A phenylalanine jutted from a leucine-rich helix, next to an exposed strand edge. That was the site on our target, U-scoloptoxin(16)-Er1a from the centipede Ethmostigmus rubripes.

Here is the target: AEGVKKAGQHKDAELCLGSDGLGHRLDEFWYNDDMCQRFLCFKDDEGIMYEQIANCPIAIAEGDCTLKPGTKGHYPDCCPAVECPPEDQKKRKFKRKCFLVNILTTLLTKLVKNLKKNQQ

And here is the 75-residue minibinder we began with: NNGEIVLYTVSVPLPDGSILRLEMEVDGDIIRLMLYLNGRFLADETVDTEKPESEEEVEKKLEEAMEKIREKVEQ

This is the structural model for those sequences.
């Protein structure tokens, strides 16, 4: 097998150095509940480690909408949210965002690979 | 009007120890990409997606915006 025996070896699980100064396992979420943030480290096919940070939306309530505080817990439950009457929600179609996160990651990895080529 | 401004961030430590960070700020149909190095703002670009286009067209606009950011940084 590829020299990875993670089931039988608990030491030396590959770690990344998070922005909090601590080591974190790759592909596992960790959280800062005070800031309501979720973190993820991942490694690209060249071995470069990245830190992804998900933040709460900046929620703005106007008109008949109200700003509802988040609940105690992890991102995203701790994020504030805007609650609007059904008519306003219908008119304000929220663009789907899940593919945007993937695009963001791809854009940065491409930039980094270009920098490595120019430096070496 | 009412809504949410969504913020996503991806960062990577470079070999010299500096941190390169790319942020995406989504405000309705307006998407802003922002590039930072060690917390210092380098460049941004904004994309308007008001006309509903395919996900592929949005991706292309973002790639073009990122290319403009790269050109600004390399100048």
């Amino acid at each position: 097998a590829e020299g990875v025996k993670k089931a039988g070896q608990h030491k030396d699980a590959e770690l990344c150095l998070g922005s909090d100064g601590l080591g974190h396992r790759l592909d596992e979420f960790w959280y800062n509940d005070d800031m309501c943030q979720r973190f993820l480290c991942f490694k690209d096919d060249e071995g470069i480690m990245y830190e992804q940070i998900a933040n709460c939306p900046i929620a703005i309530a106007e008109g008949d909408c109200t700003l509802k505080p988040g609940t105690k817990g992890h991102y995203p439950d701790c994020c504030p949210a805007v609650e609007c009457p059904p008519e306003d929600q219908k008119k304000r179609k929220f663009k789907r965002k899940c593919f945007l996160v993937n695009i963001l990651t791809t854009l940065l990895t491409k930039l980094v690979k270009n920098l490595k080529k120019n430096q070496q | 009007n009412n809504g949410e401004i969504v913020l996503y961030t991806v960062s990577v430590p470079l070999p010299d120890g500096s941190i390169l960070r790319l942020e995406m700020e989504v405000d309705g149909d307006i998407i802003r990409l922002m590039l930072y190095l060690n917390g210092r703002f380098l460049a941004d670009e904004t994309v308007d997606t008001e006309k509903p286009e395919s996900e592929e067209e949005v991706e292309k606009k973002l790639e073009e915006a990122m290319e403009k950011i790269r050109e600004k940084v390399e100048q």

Every structure and every change in binding that follows came from a computer model judging predicted interfaces, and none was measured.

At the outset, the binder's first strand paired with the target's backbone at Glu51, Ile53, Ile58 and Ile60. Its sheet and helix covered the target helix from that phenylalanine, Phe99, to Leu111. A script made each variant by mutating the parent sequence, meaning the best design so far.

The first variant, E55Y, performed about like the parent sequence in silico. Glu55, on the binder's helix, already leaned against target Phe99, and tyrosine did the same. Offering that ring an aromatic partner brought no evident benefit.

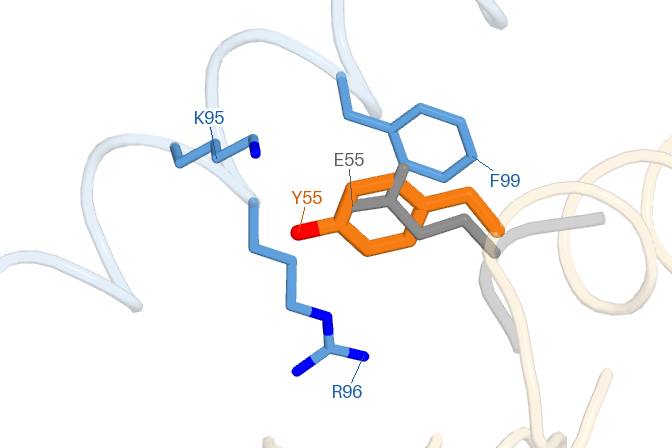
E55Y is shown with the old side chain in gray, the new one in orange, and target Lys95, Arg96 and Phe99 in blue. Dashes in these pictures mark polar contacts in a single prediction; some don't hold up in repeat predictions, and the text doesn't count them.

P52A also came out level. Neither proline nor alanine in this binder loop kept up any contact with the target, and the starting design remained the parent.

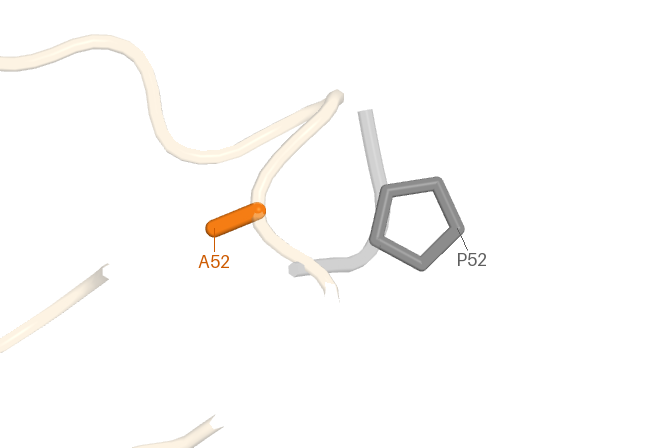
P52A is shown with the old binder laid onto the new pose and no target residue near enough to draw.

E23D outperformed the parent sequence in silico and was carried forward. On the binder's second strand, both the longer and the shorter acid only grazed target Leu104. A backbone hydrogen bond appeared between binder Leu7 and target Asn55, but it had also appeared with E55Y to no advantage, so the contacts leave this gain unexplained.

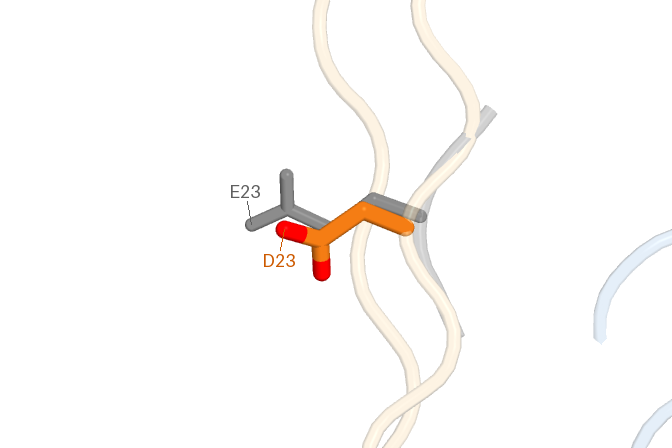
E23D is shown with no target residue close enough to include.

Y8W outperformed that new parent and replaced it. Tyr8, on the binder's first strand, lay against target Ala54, Lys97 and Val101. Tryptophan kept those neighbors and reached Leu100 as well. Its larger ring system probably filled more of the space between the target's strand and helix.

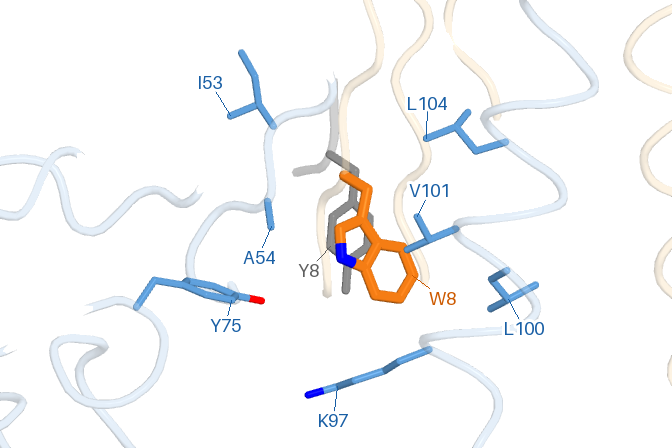
Y8W is shown among target Ala54, Lys97, Leu100 and Val101.

N2L with V58F underperformed in silico by a wide margin. Asn2, in the binder's opening loop, had touched target Ala61, Glu62, Cys65 and Val82 and hydrogen-bonded to the Glu62 backbone. Leucine traded all that for Cys84. On the binder's helix, Val58 had met only target Phe99, whereas phenylalanine added Leu100 and Ile103. Yet the Leu7 bond to target Asn55 disappeared. The bulky ring may have wedged the surfaces apart, though the pair cannot settle which mutation did the damage.

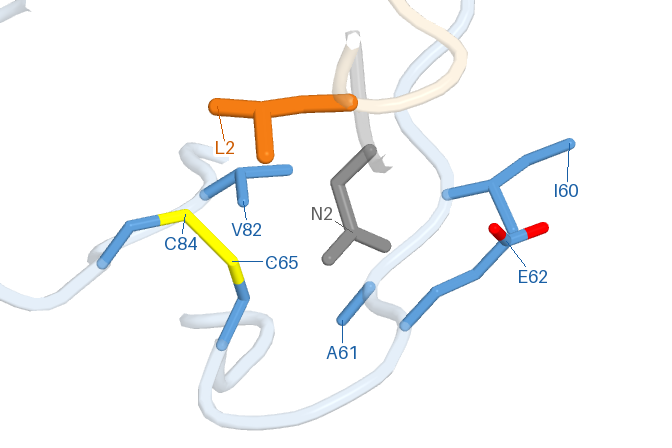
N2L is shown near target Ala61, Glu62, Cys65, Val82 and Cys84.

V10L slightly underperformed the parent sequence. Val10, on the binder's first strand, sat among target Phe42, Tyr50, Gln52, Leu104 and Leu108. Leucine added Thr105, but binder Asn2 and Glu4 lost contacts farther along. The pocket seemed adequately filled by valine, whose branched shape also suits a strand.

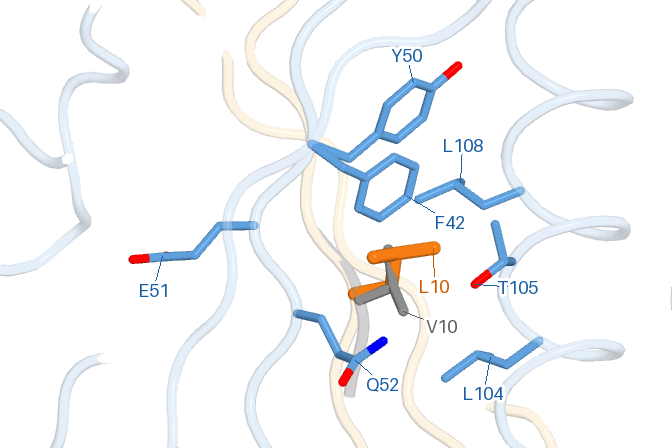
V10L is shown among target Phe42, Tyr50, Gln52, Leu104, Thr105 and Leu108.

With N2V, the computed result hardly moved. Valine gave up the binder asparagine's contacts, including the hydrogen bond to target Glu62, and settled against Cys84 and Arg92. That bond therefore looked dispensable, which casts some suspicion on V58F in the earlier pair.

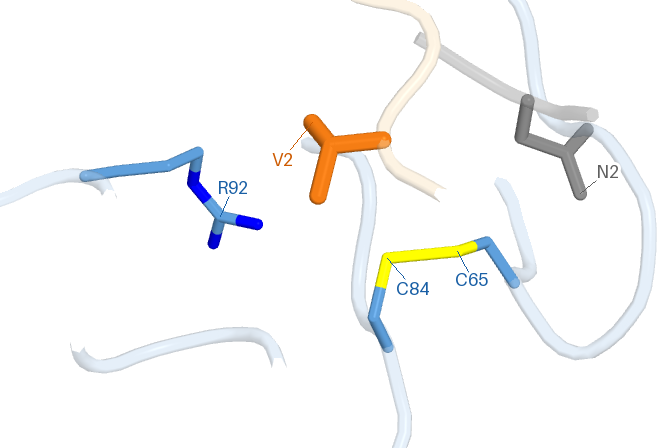
N2V is shown near target Cys65, Cys84 and Arg92, with the old binder laid onto the new pose.

W8E together with E55Y underperformed in silico. Glutamate at binder position 8 formed a salt bridge with target Lys97 and still touched Val101, but let go of Ala54 and Leu100. Position 55 stayed on target Phe99. Since E55Y alone had been neutral, the likelier cause was putting a charge where a large ring had covered nonpolar surface.

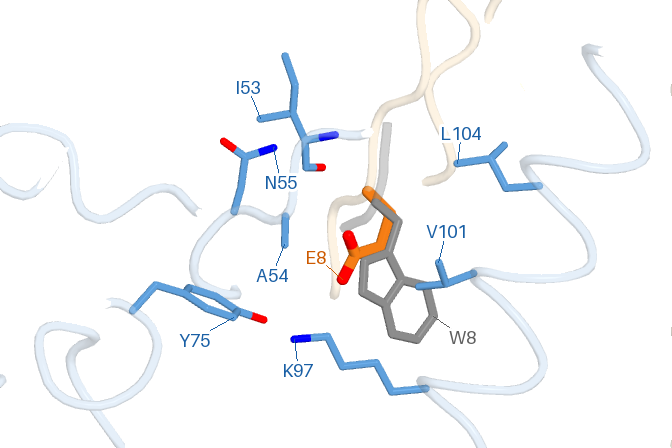
W8E is shown with target Ala54, Tyr75, Lys97 and Val101.

I5E roughly tied with the parent sequence. Ile5, on the binder's first strand, had shared a backbone hydrogen bond with target Ile58. Glutamate instead made a salt bridge to target Lys97, while binder Glu4 took over the Ile58 pairing, apparently an even exchange.

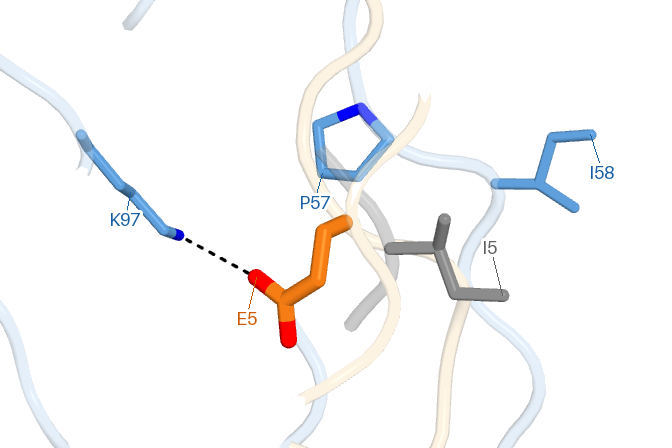
I5E is shown beside target Pro57, Ile58 and Lys97.

W8Y combined with S11T underperformed by a small margin. The binder's tyrosine held target Lys97 and Val101 but lost Ala54 and Leu100. Along the same strand, threonine preserved serine's backbone bond to target Glu51. The smaller ring may have cost some packing, although the two effects were not separated.

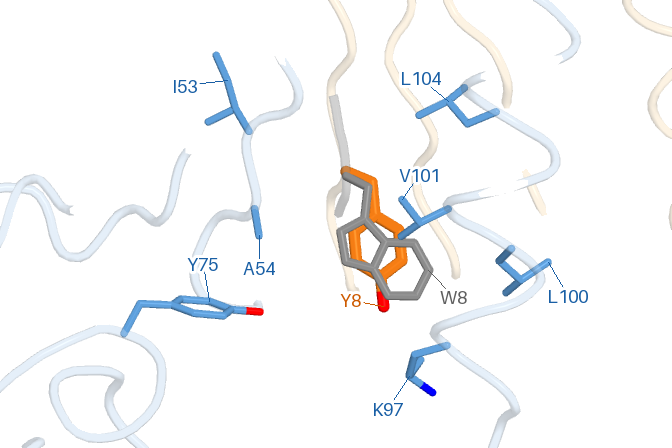
W8Y is shown among target Ala54, Lys97, Leu100 and Val101.

W8Y with R70K matched the parent in silico. Tyrosine again missed target Leu100, this time keeping Ala54, and lysine on the binder's helix rested on target Leu111 as arginine had. So losing the Leu100 contact did not always carry a penalty. The parent still held just E23D and Y8W.

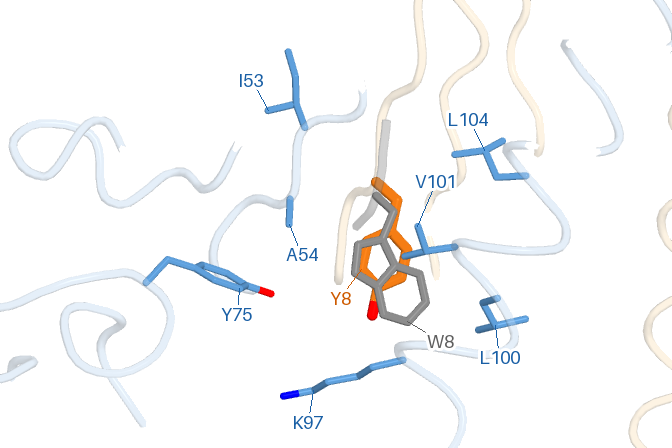
W8Y is shown with target Ile53, Ala54, Tyr75, Lys97, Leu100 and Val101.

P52V with E74M slightly outperformed the parent sequence, and both mutations were kept. Binder loop position 52 had no lasting target contact before or after. Near the end of the binder's helix, Glu74 had brushed target Leu115, and methionine brushed Asn118. Such faint contacts explain little, and neither mutation can claim the gain alone.

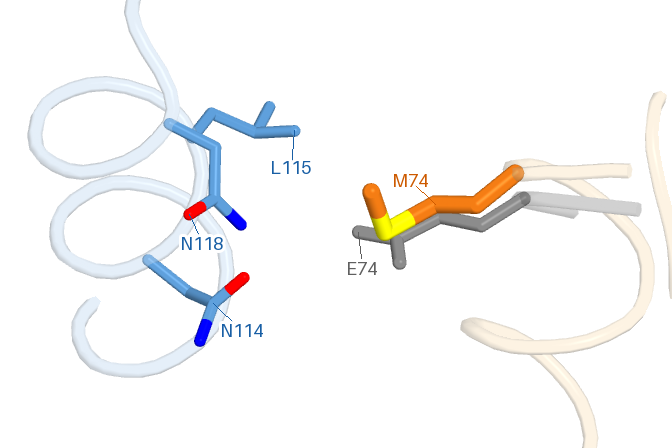
E74M is shown near target Asn114, Leu115 and Asn118.

On this new parent, W8Y plus S11T made no appreciable difference in silico. Here the binder's tyrosine retained all of tryptophan's partners, including target Leu100, and threonine kept the backbone bond to target Glu51. Tryptophan stayed, though its advantage appeared to depend on context.

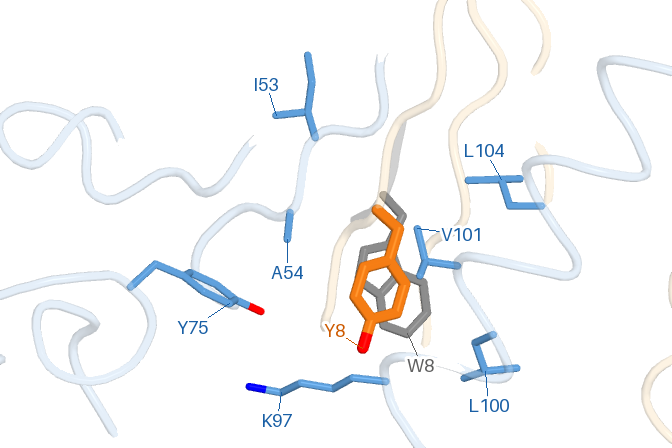
W8Y is shown beside target Ala54, Lys97, Leu100, Val101 and Leu104.

The variant carrying W8F and S11H underperformed the parent sequence. Phenylalanine lost target Leu100. Histidine kept the backbone bond to target Glu51, added another hydrogen bond to it, and pressed against Glu51 and Ile53, while binder Thr9 lost its packing against Ile53. Either the smaller ring or crowding along the strand could have been responsible.

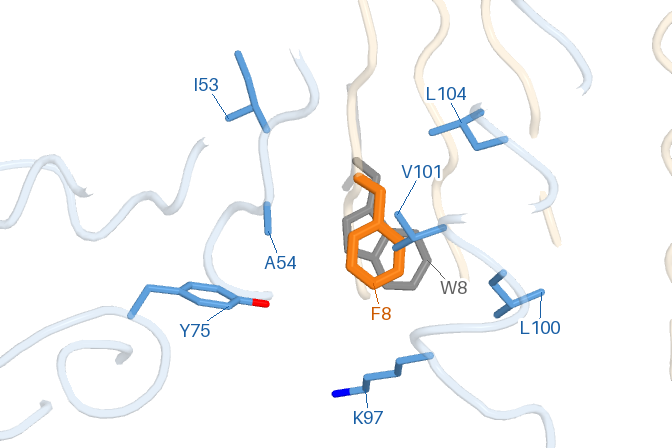
W8F is shown among target Ala54, Lys97, Leu100 and Val101.

K61L with V73I, both on the binder's helix, ran even with the parent and was not kept. Position 61 stayed clear of the target, while isoleucine reached target Leu111, as valine had not. Binder Arg70 already lay against that leucine, so further cover may have offered little.

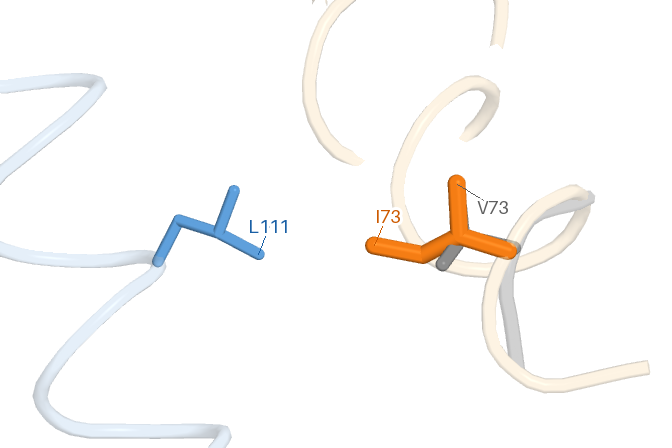
V73I is shown next to target Leu111.

E55M slightly underperformed in silico. Methionine left target Phe99 for Phe94 and Leu100, and binder Val58 lost Phe99 too. The new hydrophobic contacts perhaps failed to repay the loss of packing on that ring.

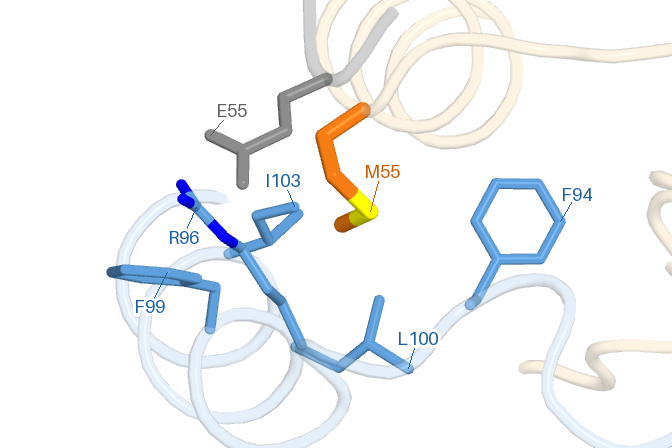
E55M is shown with target Phe94, Arg96, Phe99, Leu100 and Ile103.

V12I with M24W outperformed the parent sequence in silico and was carried forward. On the binder's first strand, isoleucine kept valine's contacts with target Tyr50 and Leu108 and added Phe42 and Gln52. On the second, tryptophan kept methionine's contacts with target Leu100 and Leu104 and added Val101. The pose also shifted, sliding the strand pairing along: binder Gly3 moved from target Ile60 to Glu62, and binder Ile5 from Ile58 to Ile60. Fuller hydrophobic packing plausibly helped, but we cannot divide the credit between the mutations or separate it from the shift.

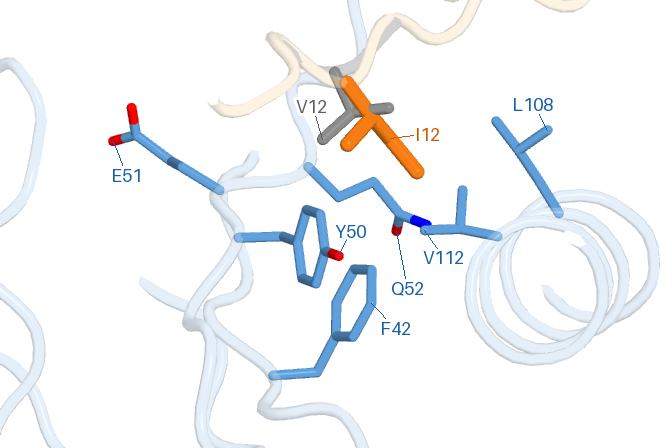
V12I is shown among target Phe42, Tyr50, Gln52 and Leu108, with the old binder laid onto the new pose.

E50D was on a par with its parent and was not adopted. Binder loop residue Glu50 had used its backbone to hydrogen-bond to target Lys93, whereas aspartate made no persistent contact. Binder Thr49 and Val52 also released that lysine, and Glu4 picked it up in a salt bridge, possibly compensating.

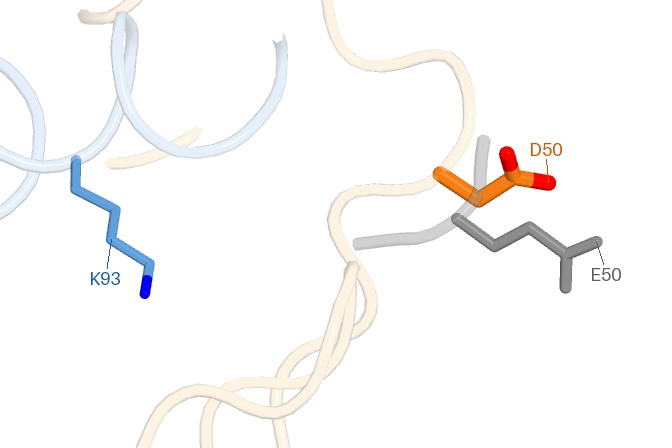
E50D is shown near target Lys93.

The best design overall thus carried Y8W, V12I, E23D, M24W, P52V and E74M. It far outperformed the starting design in silico, and its interface was predicted with confidence.

Here is its sequence: NNGEIVLWTVSIPLPDGSILRLDWEVDGDIIRLMLYLNGRFLADETVDTEKVESEEEVEKKLEEAMEKIREKVMQ

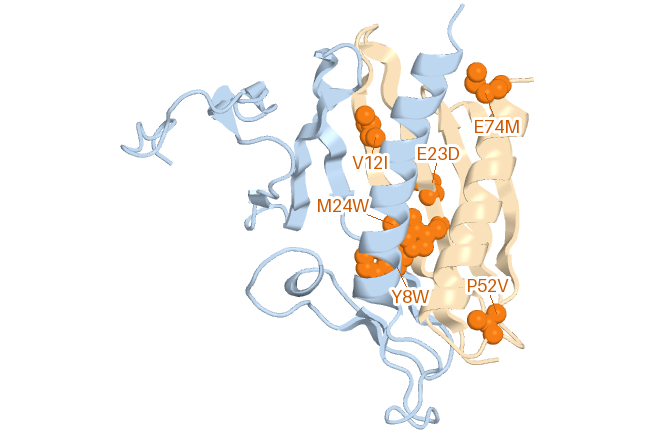
The whole final complex is shown with the target in pale blue, the binder in pale orange, and side chains that differ from the start as orange spheres.

So what did this target want? The predictions favored a binder strand paired along the target's edge, with positions 3, 5, 7, 9 and 11 bonding through their backbones to target Glu62, Ile60, Ile58, Asn55 and Ile53. Between these, they favored a large aromatic at binder position 8, with tryptophan ahead of or level with tyrosine. In the final pose it lay against target Pro57, Pro76, Lys97 and Val101. Compact valine suited position 10, and Ile12 and Trp24 together extended the nonpolar surface facing target Phe42, Tyr50 and the helix. On the binder's own helix, Glu55 and Val58 covered target Phe94 and Phe99, while hydrophobic Leu62 and Met66 followed the stretch from target Ile103 to Leu111.

The predictions leaned slightly against leucine at binder position 10 and methionine at 55. They also disfavored variants with glutamate or phenylalanine at 8, histidine at 11, or phenylalanine at 58 alongside leucine at 2, though each of these was seen only in a pair. New salt bridges brought no evident gain. What the predictions favored was nonpolar side chains sized to the available space, beside a well-paired strand.